# Minibinder mutants against a GatB/YqeY domain-containing protein

The target was a GatB/YqeY domain-containing protein from a Chloroflexota bacterium.

Target sequence: MGLKEQLSIDLKDAMRNKDSVKRTLLRTLMAEVRNAEIDKKSELDDAGIIGVLSKQSQQRKDSAEAFREAGRQDLVDVELGKSR

Starting binder sequence: SELEKEIKKEKKILRKKIKILEKMMDDVMDILDNGLKNAKKFSKEQLYSFIINFAYNIEIIANIEKELGKLMAKLKILEEEEEKLKKKKKKKKK

Predicted structure:
Amino acid sequence: MGLKEQLSIDLKDAMRNKDSVKRTLLRTLMAEVRNAEIDKKSELDDAGIIGVLSKQSQQRKDSAEAFREAGRQDLVDVELGKSR
Amino acid sequence: SELEKEIKKEKKILRKKIKILEKMMDDVMDILDNGLKNAKKFSKEQLYSFIINFAYNIEIIANIEKELGKLMAKLKILEEEEEKLKKKKKKKKK
Repeated sequence: MGLKEQLSIDLKDAMRNKDSVKRTLLRTLMAEVRNAEIDKKSELDDAGIIGVLSKQSQQRKDSAEAFREAGRQDLVDVELGKSR
Repeated sequence: SELEKEIKKEKKILRKKIKILEKMMDDVMDILDNGLKNAKKFSKEQLYSFIINFAYNIEIIANIEKELGKLMAKLKILEEEEEKLKKKKKKKKK
């Protein structure tokens, strides 16, 4: 049984057990898997699901760098405060 | 002025909170990357457990990013107030 099938089973179990946190996590992950399948135009195997996780990690890193660049931009005006 | 000193104190507090959240986020991302590098070595049960924890930690990172956005917006407001005070001082020096 592949990871995709196991995730689907656990989503159904989370719904049955009223585990709202796990249900939300699994629905979000399954949506990302479906988005990747649409882009690839085929179903993902287990390696493909790991690829989705790798892409999520890179997206978070890119977002974190964007926040840090925004903070650095605020420091650009240090030259305006210097004495001559 | 007392207002300028309060703004500087609040900016320092916000910058400290931002640094802490950035480090927490970086540490979580390092853990996830290490797990991804080792994923081919996991048993099916270990891999599944990793995926669930991965999903949980991605949501934690997303929530940290939202909080960072709020803190950066507050910092920007304080910087704008500081500039307004500088402009008022320049107008009164004539």

All structures and binding outcomes described here were computed, and none was measured.

## 1. Positions 36, 48 and 79

The binder changes were L to V at position 36, Y to S at 48 and E to I at 79. L36 had touched target L53 and S54, Y48 had covered target L3, Q6, L7 and D10, and E79 had lain near the like-charged target D74.

The mutant's affinity was estimated to be lower than that of the parent sequence, which was kept. V36 held its contacts and I79 met target V78 and E79. S48 preserved a hydrogen bond to target D10 but lost all the ring's packing, a plausible cost.

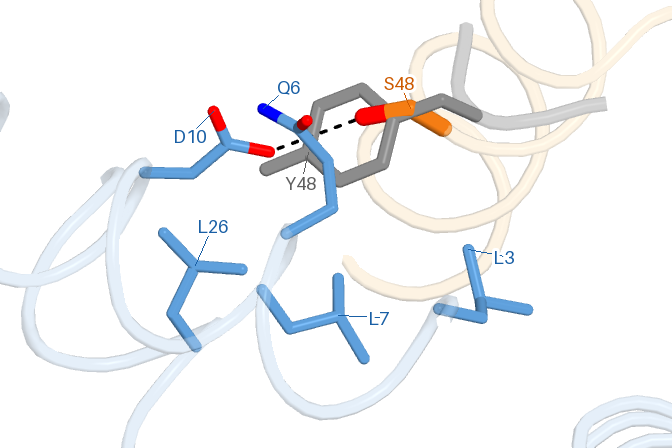
Y to S at binder position 48, with the old side chain gray, the new one orange and target L3, Q6, L7, D10 and L26 blue. Here and below, any dashes link polar atoms that lie close in one sampled model; the text follows the consensus of the predictions, so the two can differ.

## 2. Positions 39, 46 and 56

This mutant carried A to I at position 39, Q to E at 46 and Y to S at 56. A39 had grazed target I50, Q46 had no stable partner, and Y56 had rested on target L25.

The predicted outcome was a loss of binding, and the changes were dropped. S56 still touched target L25, and E46 made no lasting contact. I39 engaged target I50 while binder I51 lost it, so the bulkier residue may have crowded this spot.

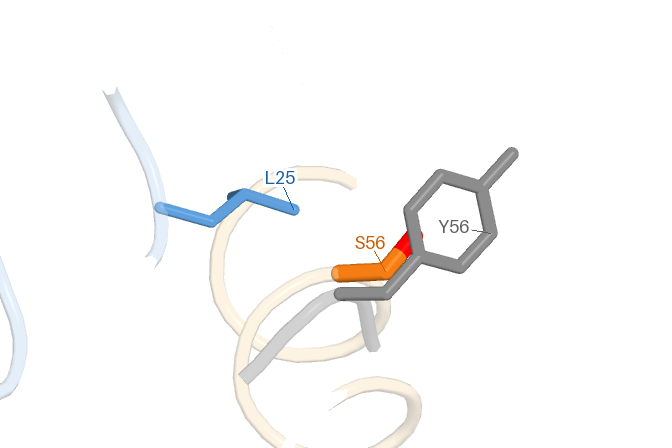
Y to S at binder position 56, beside target L25.

## 3. Positions 50 and 72

The changes were F to L at position 50, which had brushed target L53, and M to K at 72, which had lain against target F67.

The modelled complex was likely looser than with the parent sequence, which stayed. L50 had no stable partner, and binder D33 lost a hydrogen bond to target S57. K72 still reached target F67, but a charged side chain may suit that ring less well than a nonpolar one.

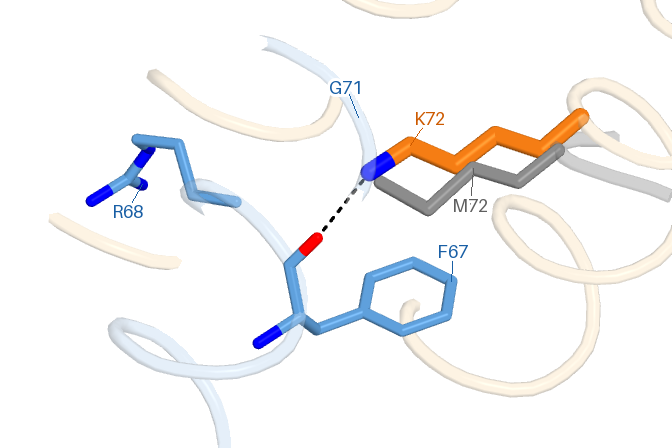
M to K at binder position 72, with target F67, R68 and G71.

## 4. Positions 47 and 59

This mutant combined L to G at position 47 with E to D at 59. L47 had contacted target L3 and I50, and E59 had touched target L25.

Binding was evaluated computationally, and the pair hurt it severely and was discarded. No reliable bound arrangement emerged. Glycine removes the hydrophobic side chain and destabilizes helices, which could explain the result, although the shorter D59 may have contributed.

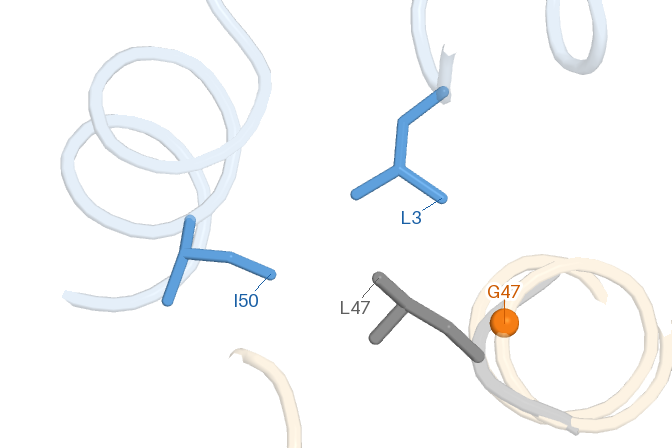
L to G at binder position 47, with target L3 and I50.

## 5. Positions 36, 48 and 59

The changes were L to D at position 36, Y to L at 48 and E to H at 59. L36 had met target L53 and S54, Y48 had spanned target L3, Q6, L7 and D10, and E59 had adjoined target L25.

Together they pushed predicted binding sharply downward, and the parent sequence remained. The complex could not be modelled with confidence. A carboxylate beside target L53 would probably be unfavorable, and leucine cannot replace tyrosine's hydrogen bond to target D10, but neither effect was isolated.

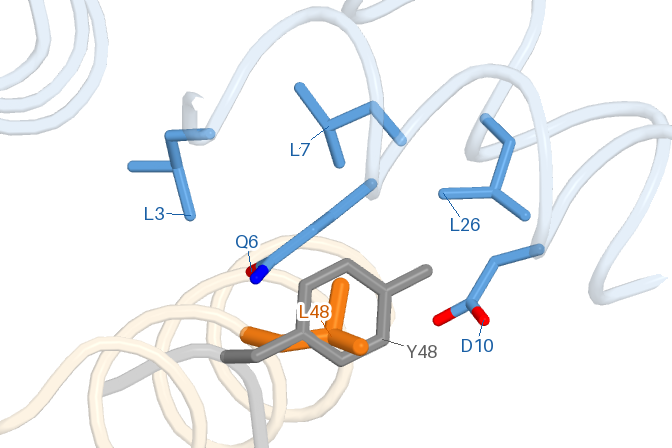
Y to L at binder position 48, with target L3, Q6, L7, D10 and L26.

## 6. Positions 59 and 65

This mutant carried E to Y at position 59, next to target L25, and E to D at 65. E65 had packed against target R60 and F67, with a salt bridge to R60 and a hydrogen bond to target S63.

Predicted affinity was greatly diminished relative to the parent sequence, which was retained. Y59 touched target V21 as well as L25, whereas D65 kept only the salt bridge. Aspartate, one carbon shorter, may have lacked the reach to cover this surface.

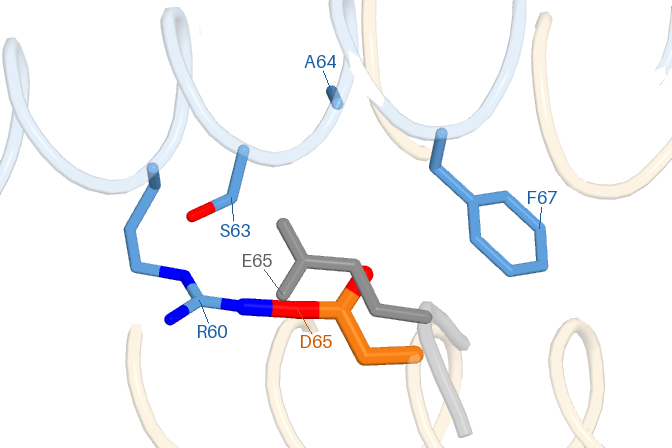
E to D at binder position 65, with target R60, S63, A64 and F67.

## 7. Positions 51 and 65

The changes were I to V at position 51 and E to F at 65. I51 had contacted target L3, I50 and L53, and E65 had engaged target R60, S63 and F67.

The mutant's affinity was estimated to be higher than that of the parent sequence, which it replaced. V51 touched target L3, L7 and L53, while F65 gave up the salt bridge and lay on target S63 and A64. Valine may have fitted better among the leucines, or the ring may have compensated for the lost polar bonds.

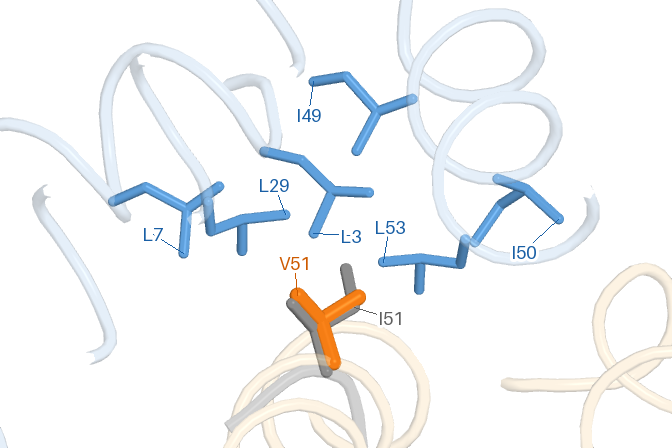
I to V at binder position 51, with target L3, L7, L29, I49, I50 and L53.

## 8. Positions 52, 56 and 58

This mutant carried I to T at position 52, Y to K at 56 and I to A at 58. I52 had grazed target L7 and L26, Y56 had covered target L25, and I58 had leaned on target R60.

The computed outcome was a large loss of binding, and none of the changes was kept. T52, K56 and A58 only brushed target D10, L25 and R60, respectively, and binder Y48 lost target L7. Removing so much nonpolar surface from one helix probably loosened its fit.

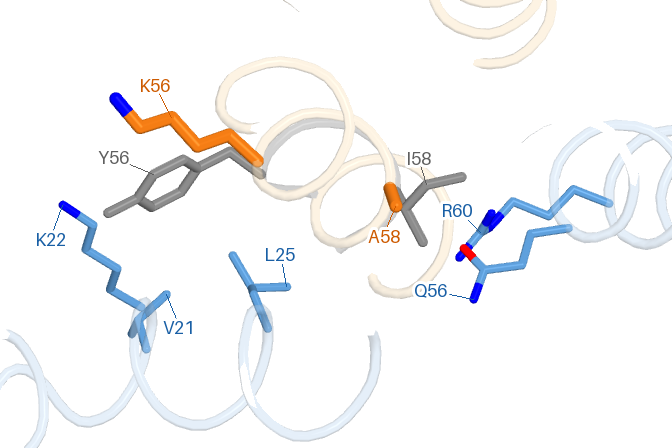
I to A at binder position 58 and Y to K at 56, with target V21, K22, L25, Q56 and R60.

## 9. Positions 33, 55 and 65

The changes were D to K at position 33, A to L at 55 and F to M at 65. D33 had formed a salt bridge with target K61, A55 had skimmed target L25, and F65 had touched target S63 and A64.

The modelled complex was likely far looser than with the parent sequence, which stayed. The binder shifted: K33 had no partner, L55 met target L25, L29, S57 and R60, and M65 moved to target F67 and R68. Binder L36 lost both its contacts. Repulsion from target K61 and wedging by the larger L55 were both plausible causes.

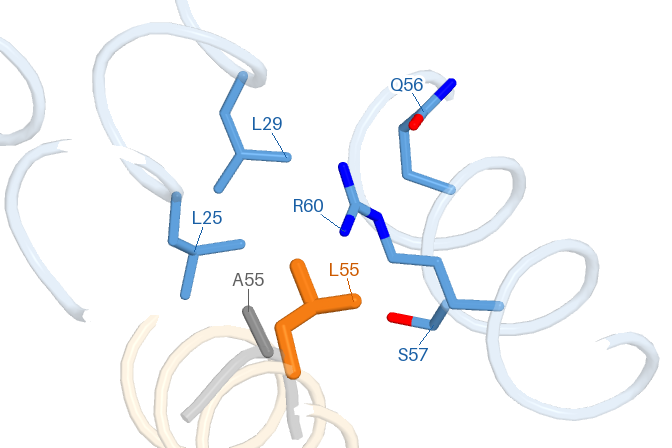
A to L at binder position 55, with the old binder laid onto the new pose beside target L25, L29, Q56, S57 and R60.

## 10. Positions 18, 29 and 65

This mutant combined I to F at position 18, M to V at 29 and F to E at 65. I18 had touched target F67, M29 had met target R60, K61 and A64, and F65 had covered target S63 and A64.

Binding was evaluated computationally, and the changes helped it, making this the new parent sequence. F18 reached target F67 and G71, and V29 kept target R60 and K61. E65 regained its salt bridge to target R60, hydrogen bond to S63 and contact with F67, while binder R15 paired with target D74. Added aromatic packing and restored polar bonds may both have contributed.

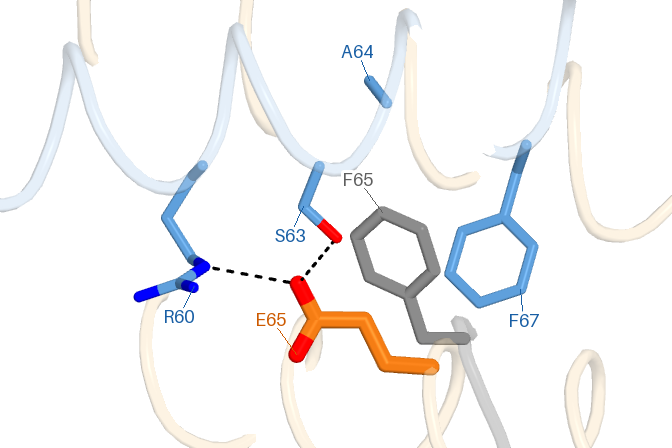
F to E at binder position 65, with target R60, S63, A64 and F67.

## 11. Positions 22 and 65

The changes were E to R at both positions 22 and 65. E22 had lain against target R68, and E65 had engaged target R60, S63 and F67.

The pair pushed predicted binding downward and was not adopted. R22 touched target F67 and R68, and R65 kept target S63 and F67 but lost the salt bridge. Two new positive charges near the target's arginines were probably unfavorable.

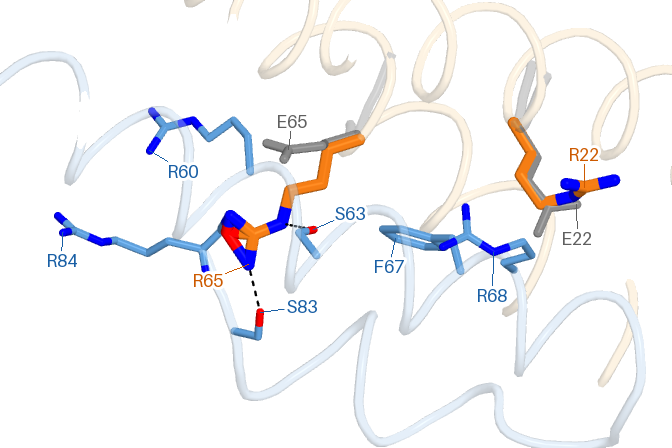
E to R at binder positions 65 and 22, with target R60, S63, F67, R68, S83 and R84.

## 12. Positions 8 and 56

This mutant carried K to R at position 8, which had no stable partner, and Y to K at 56, which had rested on target L25.

Predicted affinity was retained at about the level of the parent sequence, which stayed. R8 also lacked a partner, and K56 touched target L25, perhaps through its aliphatic stem. This tolerance suggested that the loss in mutant 8 owed more to positions 52 and 58, although the backgrounds differed.

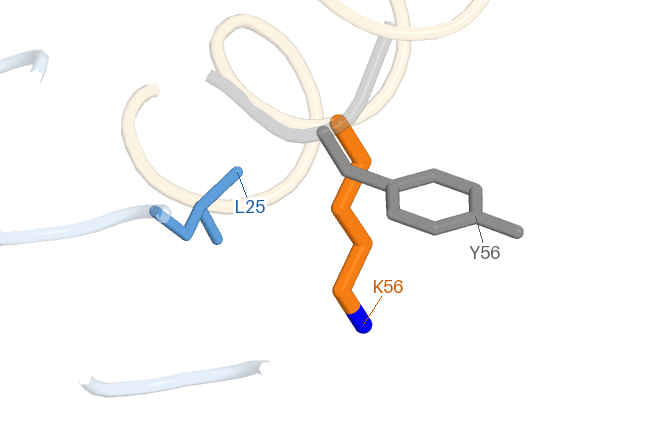
Y to K at binder position 56, beside target L25.

## 13. Positions 47 and 79

The changes were L to P at position 47 and E to A at 79. L47 had contacted target L3 and I50, and E79 had lain near target D74.

The mutant's affinity was estimated to be far lower than that of the parent sequence, which was kept. Neither new residue held a contact, and binder M72 lost target F67. As with glycine in mutant 4, lost packing and a disturbed helix at position 47 offered the likeliest explanation.

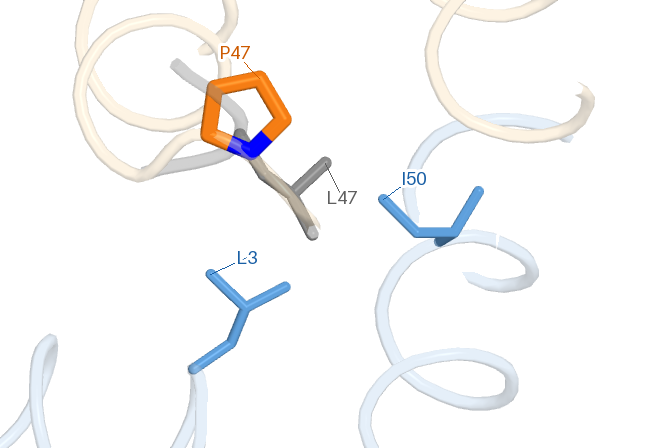
L to P at binder position 47, with target L3 and I50.

## 14. Positions 15, 86 and 90

This mutant carried R to N at position 15, K to E at 86 and K to A at 90. R15 had formed a salt bridge with target D74, and neither lysine had a stable partner.

The predicted outcome was no real change in binding, and the parent sequence remained. N15 only grazed target D74 and V78, while E86 and A90 made no lasting contact. The salt bridge therefore seemed dispensable, as solvent-exposed ion pairs often are.

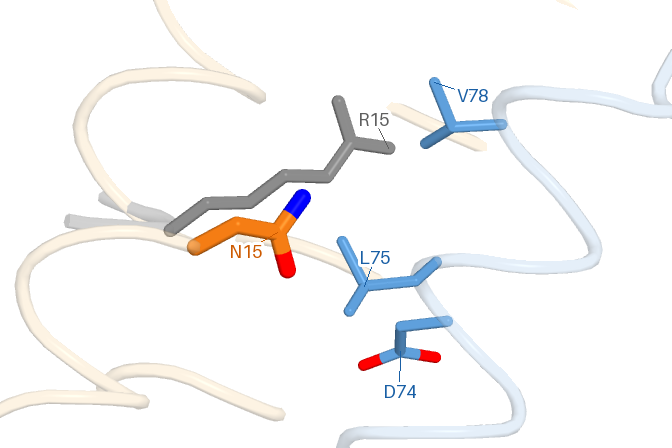
R to N at binder position 15, with target D74, L75 and V78.

## 15. Positions 46, 72 and 83

The changes were Q to E at position 46, M to L at 72 and E to K at 83. Q46 had no stable partner, M72 had touched target F67 and A70, and E83 had brushed target R84.

The modelled complex was likely no different in strength from that of the parent sequence, which stayed. E46 and K83 held no contacts. L72 preserved both of methionine's, suggesting that a nonpolar residue of similar size sufficed.

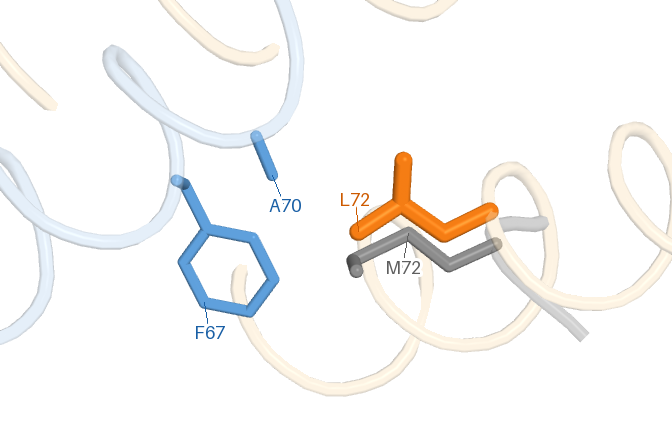
M to L at binder position 72, with target F67 and A70.

## 16. Positions 68, 79 and 82

This mutant combined L to F at position 68, E to F at 79 and E to A at 82. L68 had touched target F67, E79 had lain near target D74, and E82 had no stable partner.

Binding was evaluated computationally, and the changes hurt it and were dropped. F68 kept target F67, F79 grazed target D77, and A82 remained without a partner. The binder shifted, separating its R15, M25 and V29 from target D74, S63 and R60, respectively. The bulky rings may have caused this displacement.

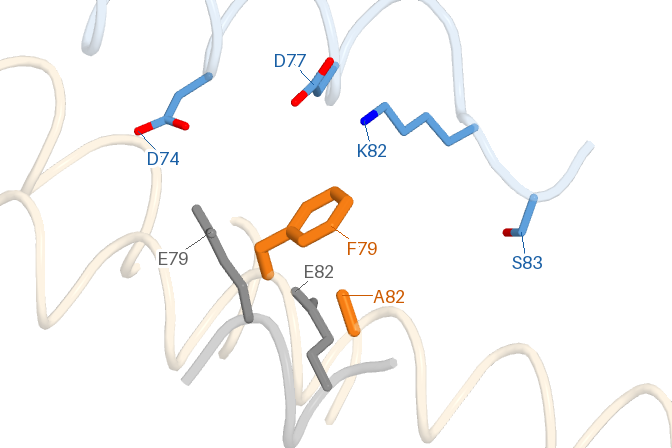
E to F at binder position 79 and E to A at 82, with target D74, D77, K82 and S83.

## 17. Positions 22, 50 and 69

The changes were E to M at position 22, F to Q at 50 and G to A at 69. E22 had touched target R68, while F50 and G69 had skimmed target L53 and F67, respectively.

They left predicted binding essentially unmoved and were not carried forward. M22 met target F67 and R68, A69 packed against F67, and Q50 had no partner. These gains may have been offset elsewhere, since binder V29 lost target R60 and binder L36 lost target S54.

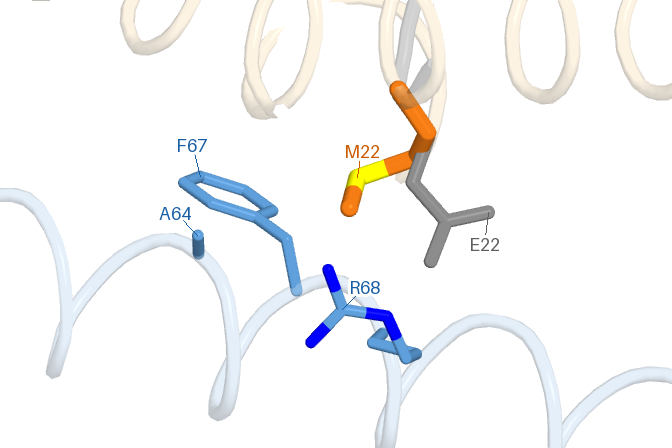
E to M at binder position 22, with target A64, F67 and R68.

## The best design and what the predictions favored

Mutant 10 was the best design, with a confidently modelled interface and better predicted binding than the start. Its net changes were I to F at position 18, M to V at 29 and I to V at 51.

Final binder sequence: SELEKEIKKEKKILRKKFKILEKMMDDVVDILDNGLKNAKKFSKEQLYSFVINFAYNIEIIANIEKELGKLMAKLKILEEEEEKLKKKKKKKKK

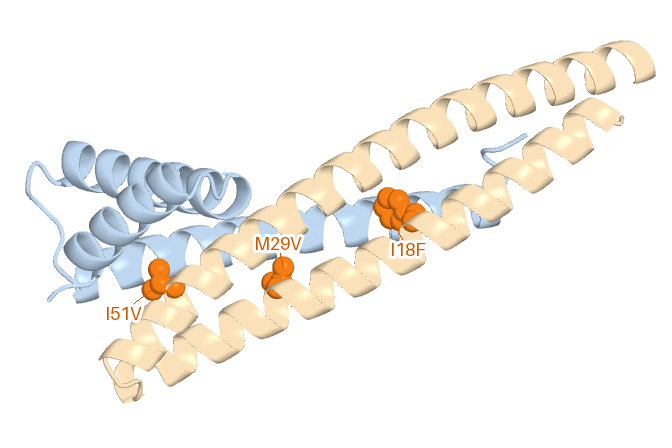
The final complex, with the target pale blue, the binder pale orange and side chains that differ from the start as orange spheres.

Although no change was tested alone, the predictions favored hydrophobic binder residues L36, L47 and V51 against the patch formed by target L3, L7, I50 and L53, with binder Y48 adding a broad ring and a hydrogen bond to target D10. Around target F67 they favored nonpolar side chains: F18, L68, and methionine or leucine at binder position 72.

The basic stretch of the target was best matched by acidic binder residues, with D26 facing target R68, D33 facing K61 and E65 facing R60, alongside packing from binder V29 and I58. Phenylalanine at binder position 65 also appeared compatible. Binder positions 8, 15, 46, 56, 83, 86 and 90 tolerated the polar or small replacements in mutants 12, 14 and 15.

The predictions argued against glycine or proline at binder position 47, losing the ring at 48, trimming 52 and 58 together, adding bulk at 55, shortening E65 to aspartate, and placing positive charge opposite target R60, K61 or R68.